# Exploring a nanobody interface on a Lactobacillales protein

The target is a putative uroporphyrin-III c-methyltransferase from Lactobacillales, possibly a single domain of it. The site is mostly helical, with neighbouring loops, and the binder is a 118-residue nanobody.

Target sequence: MTKIKLVRIYEHEQPAGYRILVDRLWPRGKSKKDANLDEWVKEIGPSTELRKWFNHDDTKYPEFRQKYIAELEHNPVTVSFVTRVKDELAKQDVLFLYGAKNKEHNQAVVLKEYVEQRL

Starting nanobody: QVQLQESGGGLVQAGGSLRLSCAASGSTSSIVVMGWYRQAPGKEREFVAAIYSSGNTDYADSVKGRFTISRDNAKNTVYLQMNSLKPEDTAVYYCAVVEYVTGPKVYWGQGTQVTVSS

This is the structural model for those sequences.
């Protein structure tokens, strides 16, 4: 069974699969060649305002999750992004690449949960 | 490479109706979503309605039952029928179109003013 995997883009080992960067900002220190993306879907990432408000503050994560889900519900790209991921999962694993240091409290975790509920 | 042409805005009294149109031209074969957003003065742009290539539709809670989105696939044109208009519906309405090839790309119209007087 194929699955959605969360992969920090800075990890030394990168698993095989369809590579989607889900950060709104380009990861510092990565060239386009080294990133080796299939897609960069910056539009799916949290708004600038929400990112600045969260500021990697883990104590805000439960509220961040709720706010980001609300953004996803009204984002023009959300349904088509979910459809693309569903279509690609028929062929291979899909990797949600992200830059955040905290592997458990970041937007890619929220996005994976959101997408999986709608497959 | 998608170009949008909006029409249908204007001034209307509360309780009235307007119909907005947005025609997409150019490379339209990869369009997967057509929809409408609005922005009132001093507020953030908010979702109004969308229609997907599947035919499914989605509406903001504030407009359900009053607004209807539809499309003409042959013309790549989306319509927003706005009934029972309220002063709170006053905003600039923007057409939005999502093209999806190697990732999504959103095209925005220039906006059309809708003003609902009491």
């Amino acid at each position: 069974m194929t699955k959605i995997k969360l992969v920090r883009i800075y990890e030394h080992e990168q698993p095989a699969g369809y590579r989607i960067l889900v950060d709104r900002l380009w990861p510092r220190g990565k060239s386009k060649k080294d990133a080796n993306l299939d897609e960069w879907v910056k539009e799916i990432g949290p708004s600038t305002e929400l990112r600045k408000w969260f500021n990697h503050d883990d104590t805000k994560y439960p509220e961040f999750r709720q706010k980001y889900i609300a953004e996803l519900e009204h984002n023009p790209v959300t349904v088509s992004f979910v459809t693309r991921v569903k279509d690609e999962l028929a062929k291979q694993d899909v990797l949600f690449l992200y830059g955040a240091k905290n592997k458990e409290h970041n937007q890619a975790v929220v996005l994976k949960e959101y997408v999986e509920q709608r497959l | 490479q998608v170009q949008l042409q909006e029409s249908g805005g204007g001034l209307v009294q509360a309780g009235g109706s307007l119909r907005l149109s947005c025609a997409a031209s150019g490379s339209t074969s990869s369009i997967v979503v057509m929809g409408w957003y609005r922005q009132a003065p001093g507020k953030e742009r908010e979702f109004v309605a969308a229609i997907y290539s599947s035919g499914n539709t989605d509406y903001a809670d504030s407009v359900k039952g009053r607004f209807t989105i539809s499309r003409d696939n042959a013309k790549n044109t989306v319509y927003l029928q706005m009934n029972s208009l309220k002063p709170e519906d006053t905003a600039v309405y923007y057409c939005a179109v999502v093209e999806y090839v190697t990732g999504p790309k959103v095209y925005w119209g220039q906006g059309t003013q809708v003003t609902v007087s009491s």

All structures and outcomes here come from model predictions, not experiments. Numbering is sequential along each chain rather than by an antibody scheme.

At the outset, nanobody residues Tyr37, Val98, Val106 and Trp108 surround target Pro76, while the nanobody's Tyr100 reaches target Glu39, Ser80 and Arg84. Each mutant is built from, and compared with, the current lead, initially the starting design.

## 1. Val98→Tyr

Q: What does Val98→Tyr do in CDR3?

A: It is predicted to be highly damaging. Valine fits against target Pro76 and Val77, whereas the mutant has no reliable pose. The larger ring may not fit.

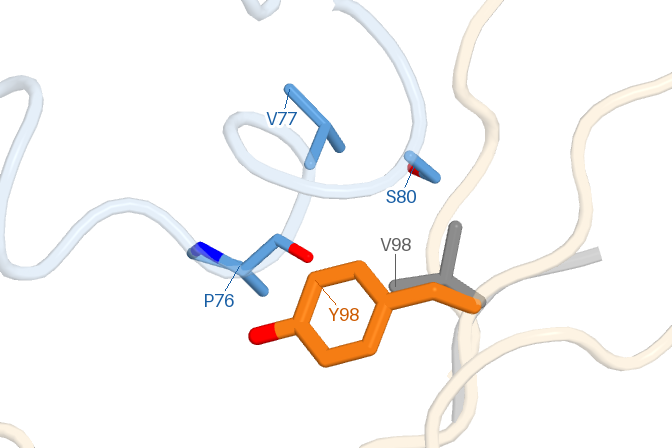
Val98→Tyr overlaid on the earlier pose near target Pro76, Val77 and Ser80, with the old side chain gray, the new one orange and target residues blue. Only one of the repeated predictions is pictured each time, with dashes for its possible hydrogen bonds; some don't hold up in repeat predictions, and the text doesn't count them.

## 2. Tyr52→Ile/Tyr100→Gly

Q: How does Tyr52→Ile/Tyr100→Gly, spanning CDR2 and CDR3, fare?

A: Predicted affinity decreases. Tyr52 lies against target Val79, and Tyr100 hydrogen-bonds to Glu39 while touching Ser80 and Arg84. Glycine cannot supply those side-chain contacts, but the mutant's placement is uncertain and either substitution could be responsible.

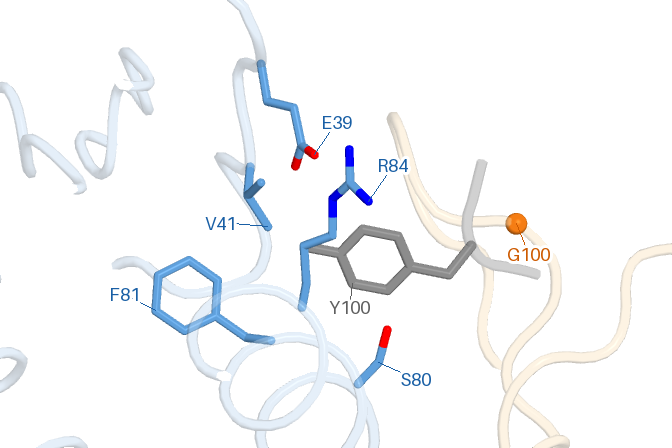
Tyr100→Gly beside target Glu39, Ser80 and Arg84.

## 3. Val33→Asn

Q: What follows from Val33→Asn in CDR1?

A: The modelled interaction gets much stronger. Valine only grazes target Ser80, but asparagine hydrogen-bonds to the backbone of Pro76. Its amide probably satisfies an available carbonyl, which valine's side chain cannot do. This mutant becomes the current lead.

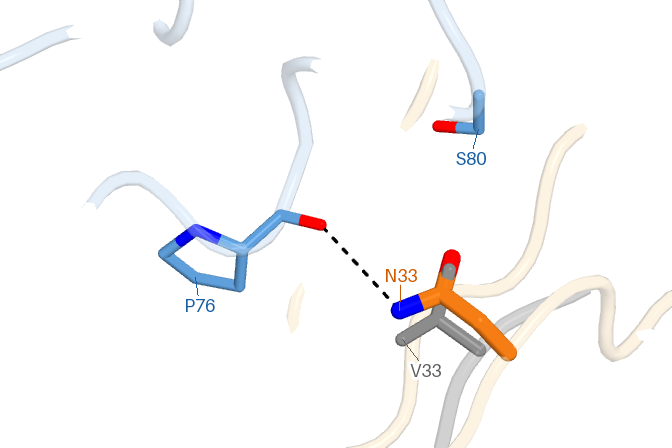
Val33→Asn beside target Pro76 and Ser80.

## 4. Tyr100→Arg

Q: How does CDR3 respond to Tyr100→Arg?

A: The mutant is predicted to bind far worse. Tyrosine's contacts with target Glu39, Ser80 and Arg84 give way to an unresolved pose. Arginine could in principle pair with Glu39, but it lacks an aromatic ring and may be repelled by Arg84.

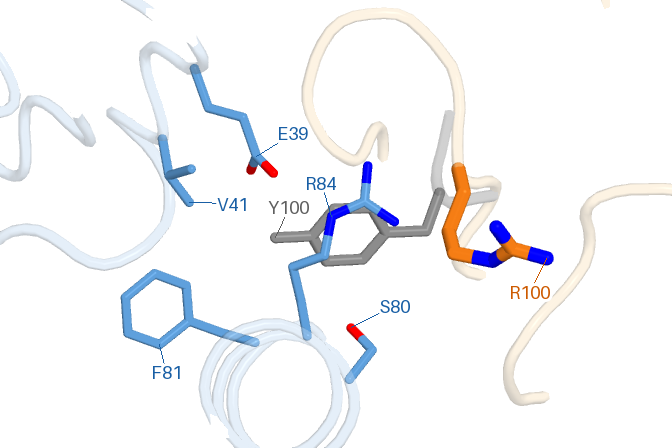
Tyr100→Arg overlaid on the earlier pose near target Glu39, Ser80 and Arg84.

## 5. Tyr100→Trp

Q: What about Tyr100→Trp at the same position?

A: The predicted effect is positive. Tryptophan keeps the hydrogen bond to target Glu39 and the packing against Ser80 and Arg84, and adds Val41 and Phe81. Its broader ring likely covers this greasy patch more fully.

Elsewhere, the nanobody's Asn33 gains a hydrogen bond to target Ser80, which Val32 stops touching, and Ala96 meets Pro76. Framework Phe47 forms a backbone hydrogen bond with target His74 as Tyr37 loses its bond to that residue. Trp100 is carried forward.

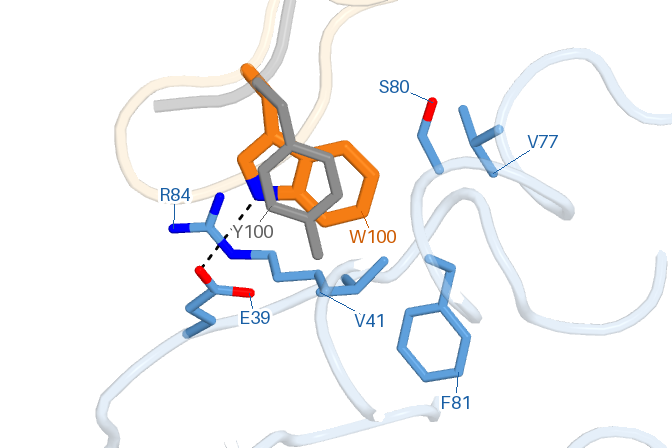
Tyr100→Trp among target Glu39, Val41, Phe81 and Arg84.

## 6. Trp100→Asn

Q: What is the effect of Trp100→Asn?

A: Predicted affinity decreases sharply, and the model cannot place the nanobody with confidence. Asparagine can donate a hydrogen bond, but is probably too short to span target Glu39, Val41 and Phe81 as tryptophan does.

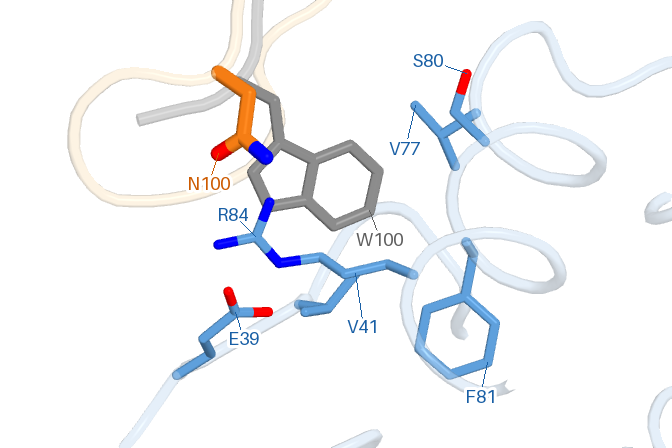
Trp100→Asn overlaid on the earlier pose near target Glu39, Val41 and Phe81.

## 7. Tyr52→Leu/Ser54→Asp

Q: What does Tyr52→Leu/Ser54→Asp do in CDR2?

A: The pair is predicted to be advantageous. Leucine retains tyrosine's contact with target Val79 and adds Thr83, while neither serine nor aspartate at 54 touches the target steadily. Contact with target Val77 also passes from Val98 to Trp100. A branched side chain may fit the helix better, though the substitutions are not tested separately. Both join the current lead.

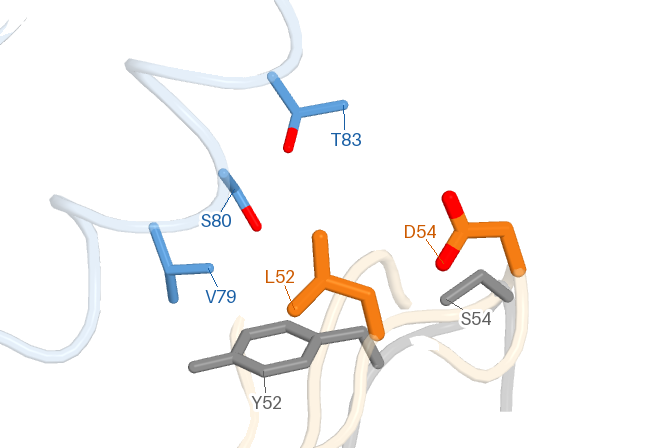
Tyr52→Leu/Ser54→Asp near target Val79, Ser80 and Thr83.

## 8. Trp100→Lys

Q: How does Trp100→Lys fare in CDR3?

A: Its predicted effect is strongly negative, with no dependable pose. Lysine might complement target Glu39, but a thin, charged chain seems a poor replacement for a ring lying against Val41, Val77 and Phe81.

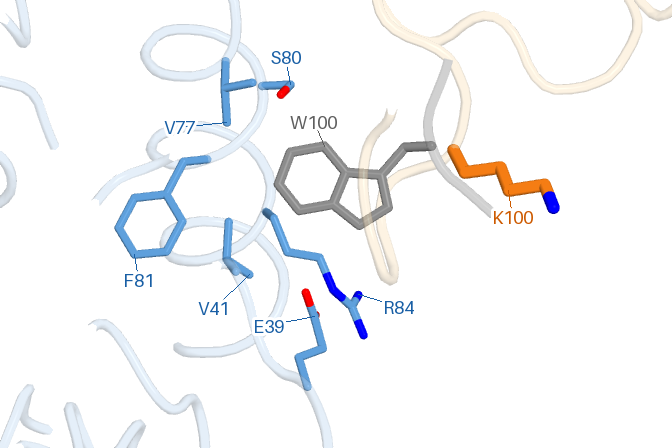
Trp100→Lys near target Glu39, Val41, Val77 and Phe81.

## 9. Asn33→Ala/Pro104→Ile

Q: What happens with Asn33→Ala/Pro104→Ile, in CDR1 and CDR3?

A: The modelled interaction gets much weaker. Alanine loses asparagine's hydrogen bonds to target Pro76 and Ser80 and its contact with Val79, merely brushing Ser80. Isoleucine keeps proline's contact with target Val77 but not Val41 or Glu43. Nanobody Phe47, Ala96 and Trp100 also lose contacts. Missing hydrogen bonds and an altered loop shape could both contribute.

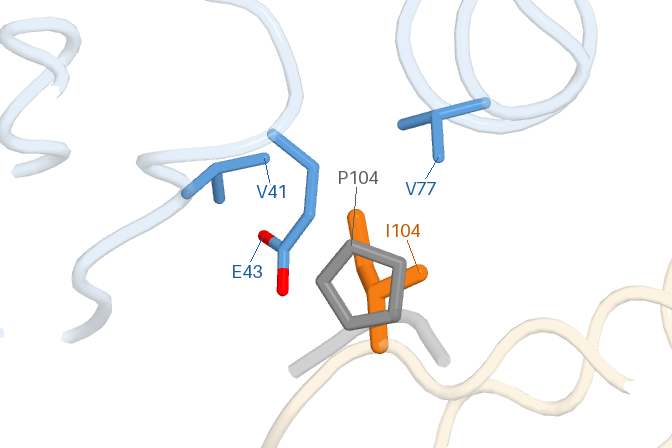
Pro104→Ile beside target Val41, Glu43 and Val77.

## 10. Ala50→Gly/Trp100→Phe

Q: How does Ala50→Gly/Trp100→Phe, in CDR2 and CDR3, compare?

A: It is predicted to bind much worse, and its position on the target is unclear. Ala50 only skims target Val79, though glycine could loosen the backbone. Phenylalanine lacks the donor that tryptophan offers Glu39. Neither explanation is tested alone.

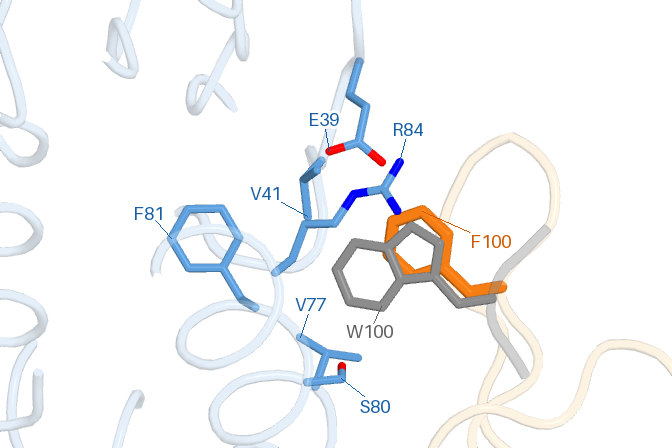
Trp100→Phe near target Glu39, Val41 and Phe81.

## 11. Trp100→Glu

Q: What does Trp100→Glu bring?

A: The substitution is predicted to be severely damaging, and no convincing pose emerges. Although glutamate could attract target Arg84, it probably repels Glu39 and cannot replace the ring's nonpolar packing.

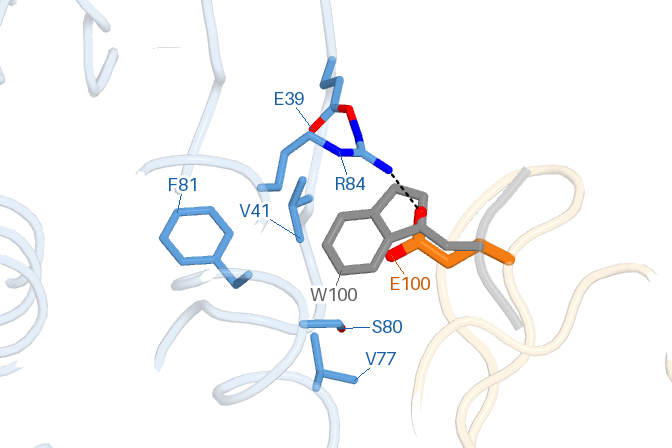
Trp100→Glu near target Glu39, Phe81 and Arg84.

## 12. Leu52→Phe

Q: What comes of Leu52→Phe in CDR2?

A: The predicted effect is negative. Phenylalanine keeps leucine's contact with target Val79 but loses Thr83. Tyrosine also misses Thr83, suggesting that a flat ring suits this spot less well.

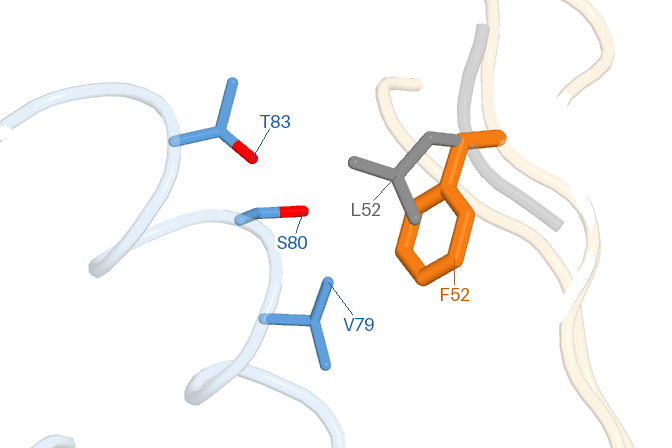
Leu52→Phe beside target Val79 and Thr83.

## 13. Asn33→Leu

Q: How does CDR1 respond to Asn33→Leu?

A: Predicted affinity decreases. Leucine still touches target Val79 but cannot make asparagine's hydrogen bonds to Pro76 and Ser80, and nanobody Phe47 loses hold of His74. Since the side chains are similar in size, the amide appears to be what matters.

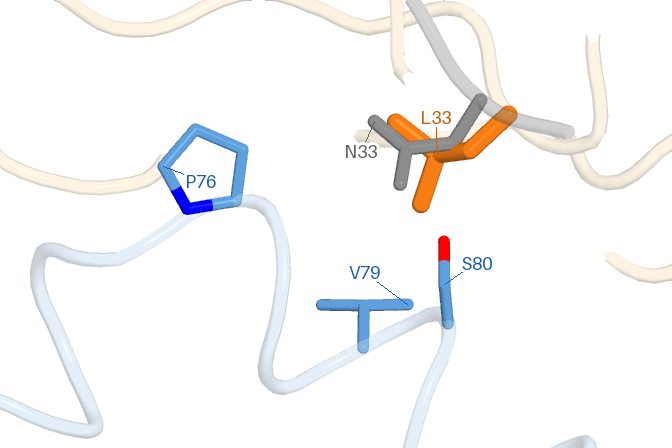
Asn33→Leu beside target Pro76, Val79 and Ser80.

## 14. Ala50→Ile/Leu52→Gln

Q: What does Ala50→Ile/Leu52→Gln do in CDR2?

A: The pair is predicted to be tolerated, with essentially no change. Isoleucine rests against target Val79, which alanine hardly reaches. Glutamine keeps Val79 and trades leucine's packing against Thr83 for a hydrogen bond. The substitutions may each be neutral or may cancel out, and the current lead stays.

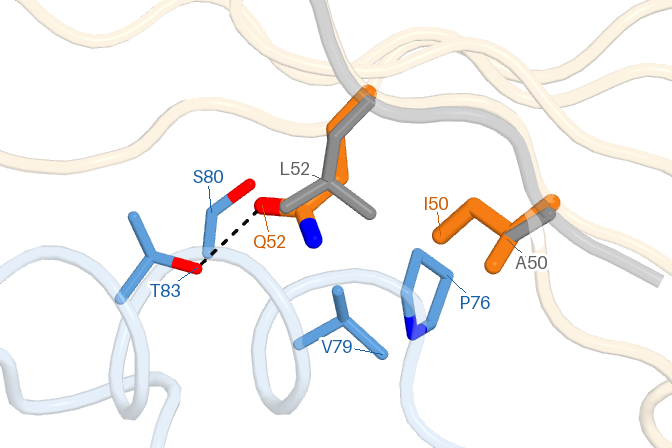
Ala50→Ile/Leu52→Gln beside target Val79 and Thr83.

## 15. Asn56→Phe/Trp100→Tyr

Q: What is the result of Asn56→Phe/Trp100→Tyr, across CDR2 and CDR3?

A: The modelled interaction gets far weaker. Asn56 has no stable target contact, and phenylalanine only grazes Val79. Tyrosine keeps the Glu39 hydrogen bond but gives up target Val41, Val77 and Phe81. That agrees with mutant 5, although Phe56 may share responsibility.

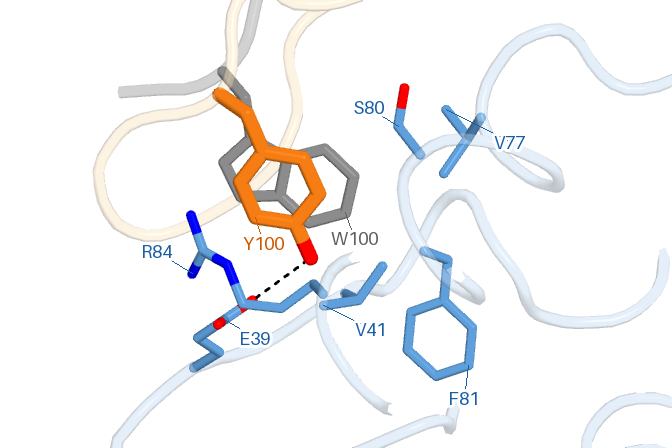
Trp100→Tyr among target Glu39, Val41, Val77 and Phe81.

## 16. Val98→Tyr

Q: How does Val98→Tyr fare in the current lead's CDR3?

A: Again, it is predicted to bind far worse. Valine sits against target Pro76, while the tyrosine mutant has no settled pose. Seeing this in both backgrounds supports the idea that space here is tight.

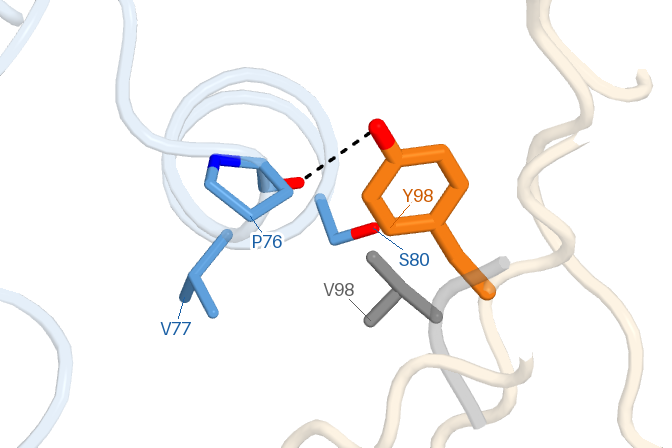
Val98→Tyr near target Pro76, Val77 and Ser80.

## 17. Asn33→Trp/Thr102→Ile

Q: What follows from Asn33→Trp/Thr102→Ile, in CDR1 and CDR3?

A: Predicted affinity decreases steeply. Tryptophan lies against target Pro76 but loses asparagine's hydrogen bonds and its Val79 contact. Thr102 brushes target Glu39, and isoleucine only brushes Asp38 and Glu39. Nanobody Phe47 and Ala96 lose their contacts, while Tyr37 regains His74 and Val98 regains Val77. Losing the amide is a plausible cause, but is not isolated here.

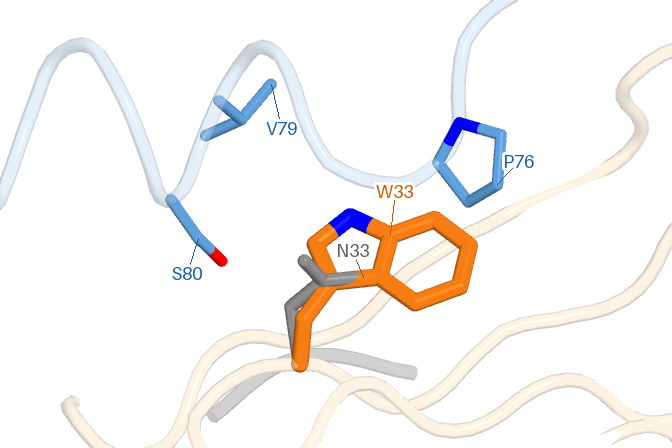
Asn33→Trp beside target Pro76, Val79 and Ser80.

## What this target wants from a binder

The best design is mutant 7, carrying Val33→Asn/Tyr52→Leu/Ser54→Asp/Tyr100→Trp. It is predicted to bind far better than the start, with a confidently modelled interface.

Final nanobody: QVQLQESGGGLVQAGGSLRLSCAASGSTSSIVNMGWYRQAPGKEREFVAAILSDGNTDYADSVKGRFTISRDNAKNTVYLQMNSLKPEDTAVYYCAVVEWVTGPKVYWGQGTQVTVSS

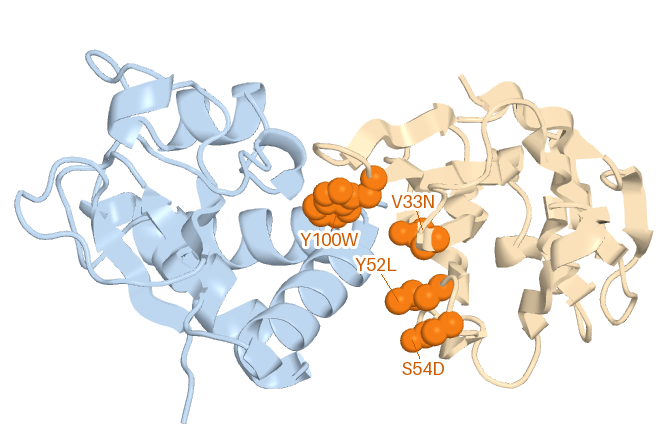
The final complex, with the target pale blue, the nanobody pale orange and side chains that differ from the start as orange spheres.

The predictions favor tryptophan at nanobody position 100, where it hydrogen-bonds to target Glu39 and covers Val41, Val77, Ser80, Phe81 and Arg84. At 33 they favor asparagine, whose amide reaches the Pro76 backbone and Ser80. At 52 they favor leucine against Val79 and Thr83, with glutamine an option alongside Ile50.

Target Pro76 stays enclosed by nanobody Tyr37, Ala96, Val98, Val106 and Trp108, while framework Glu46 and Phe47 meet His74. Pro104 is retained, although neither its value nor that of Asp54 is isolated.

The predictions argue against charged or small side chains at 100, nonpolar replacements at 33, phenylalanine at 52 and tyrosine in place of the compact Val98.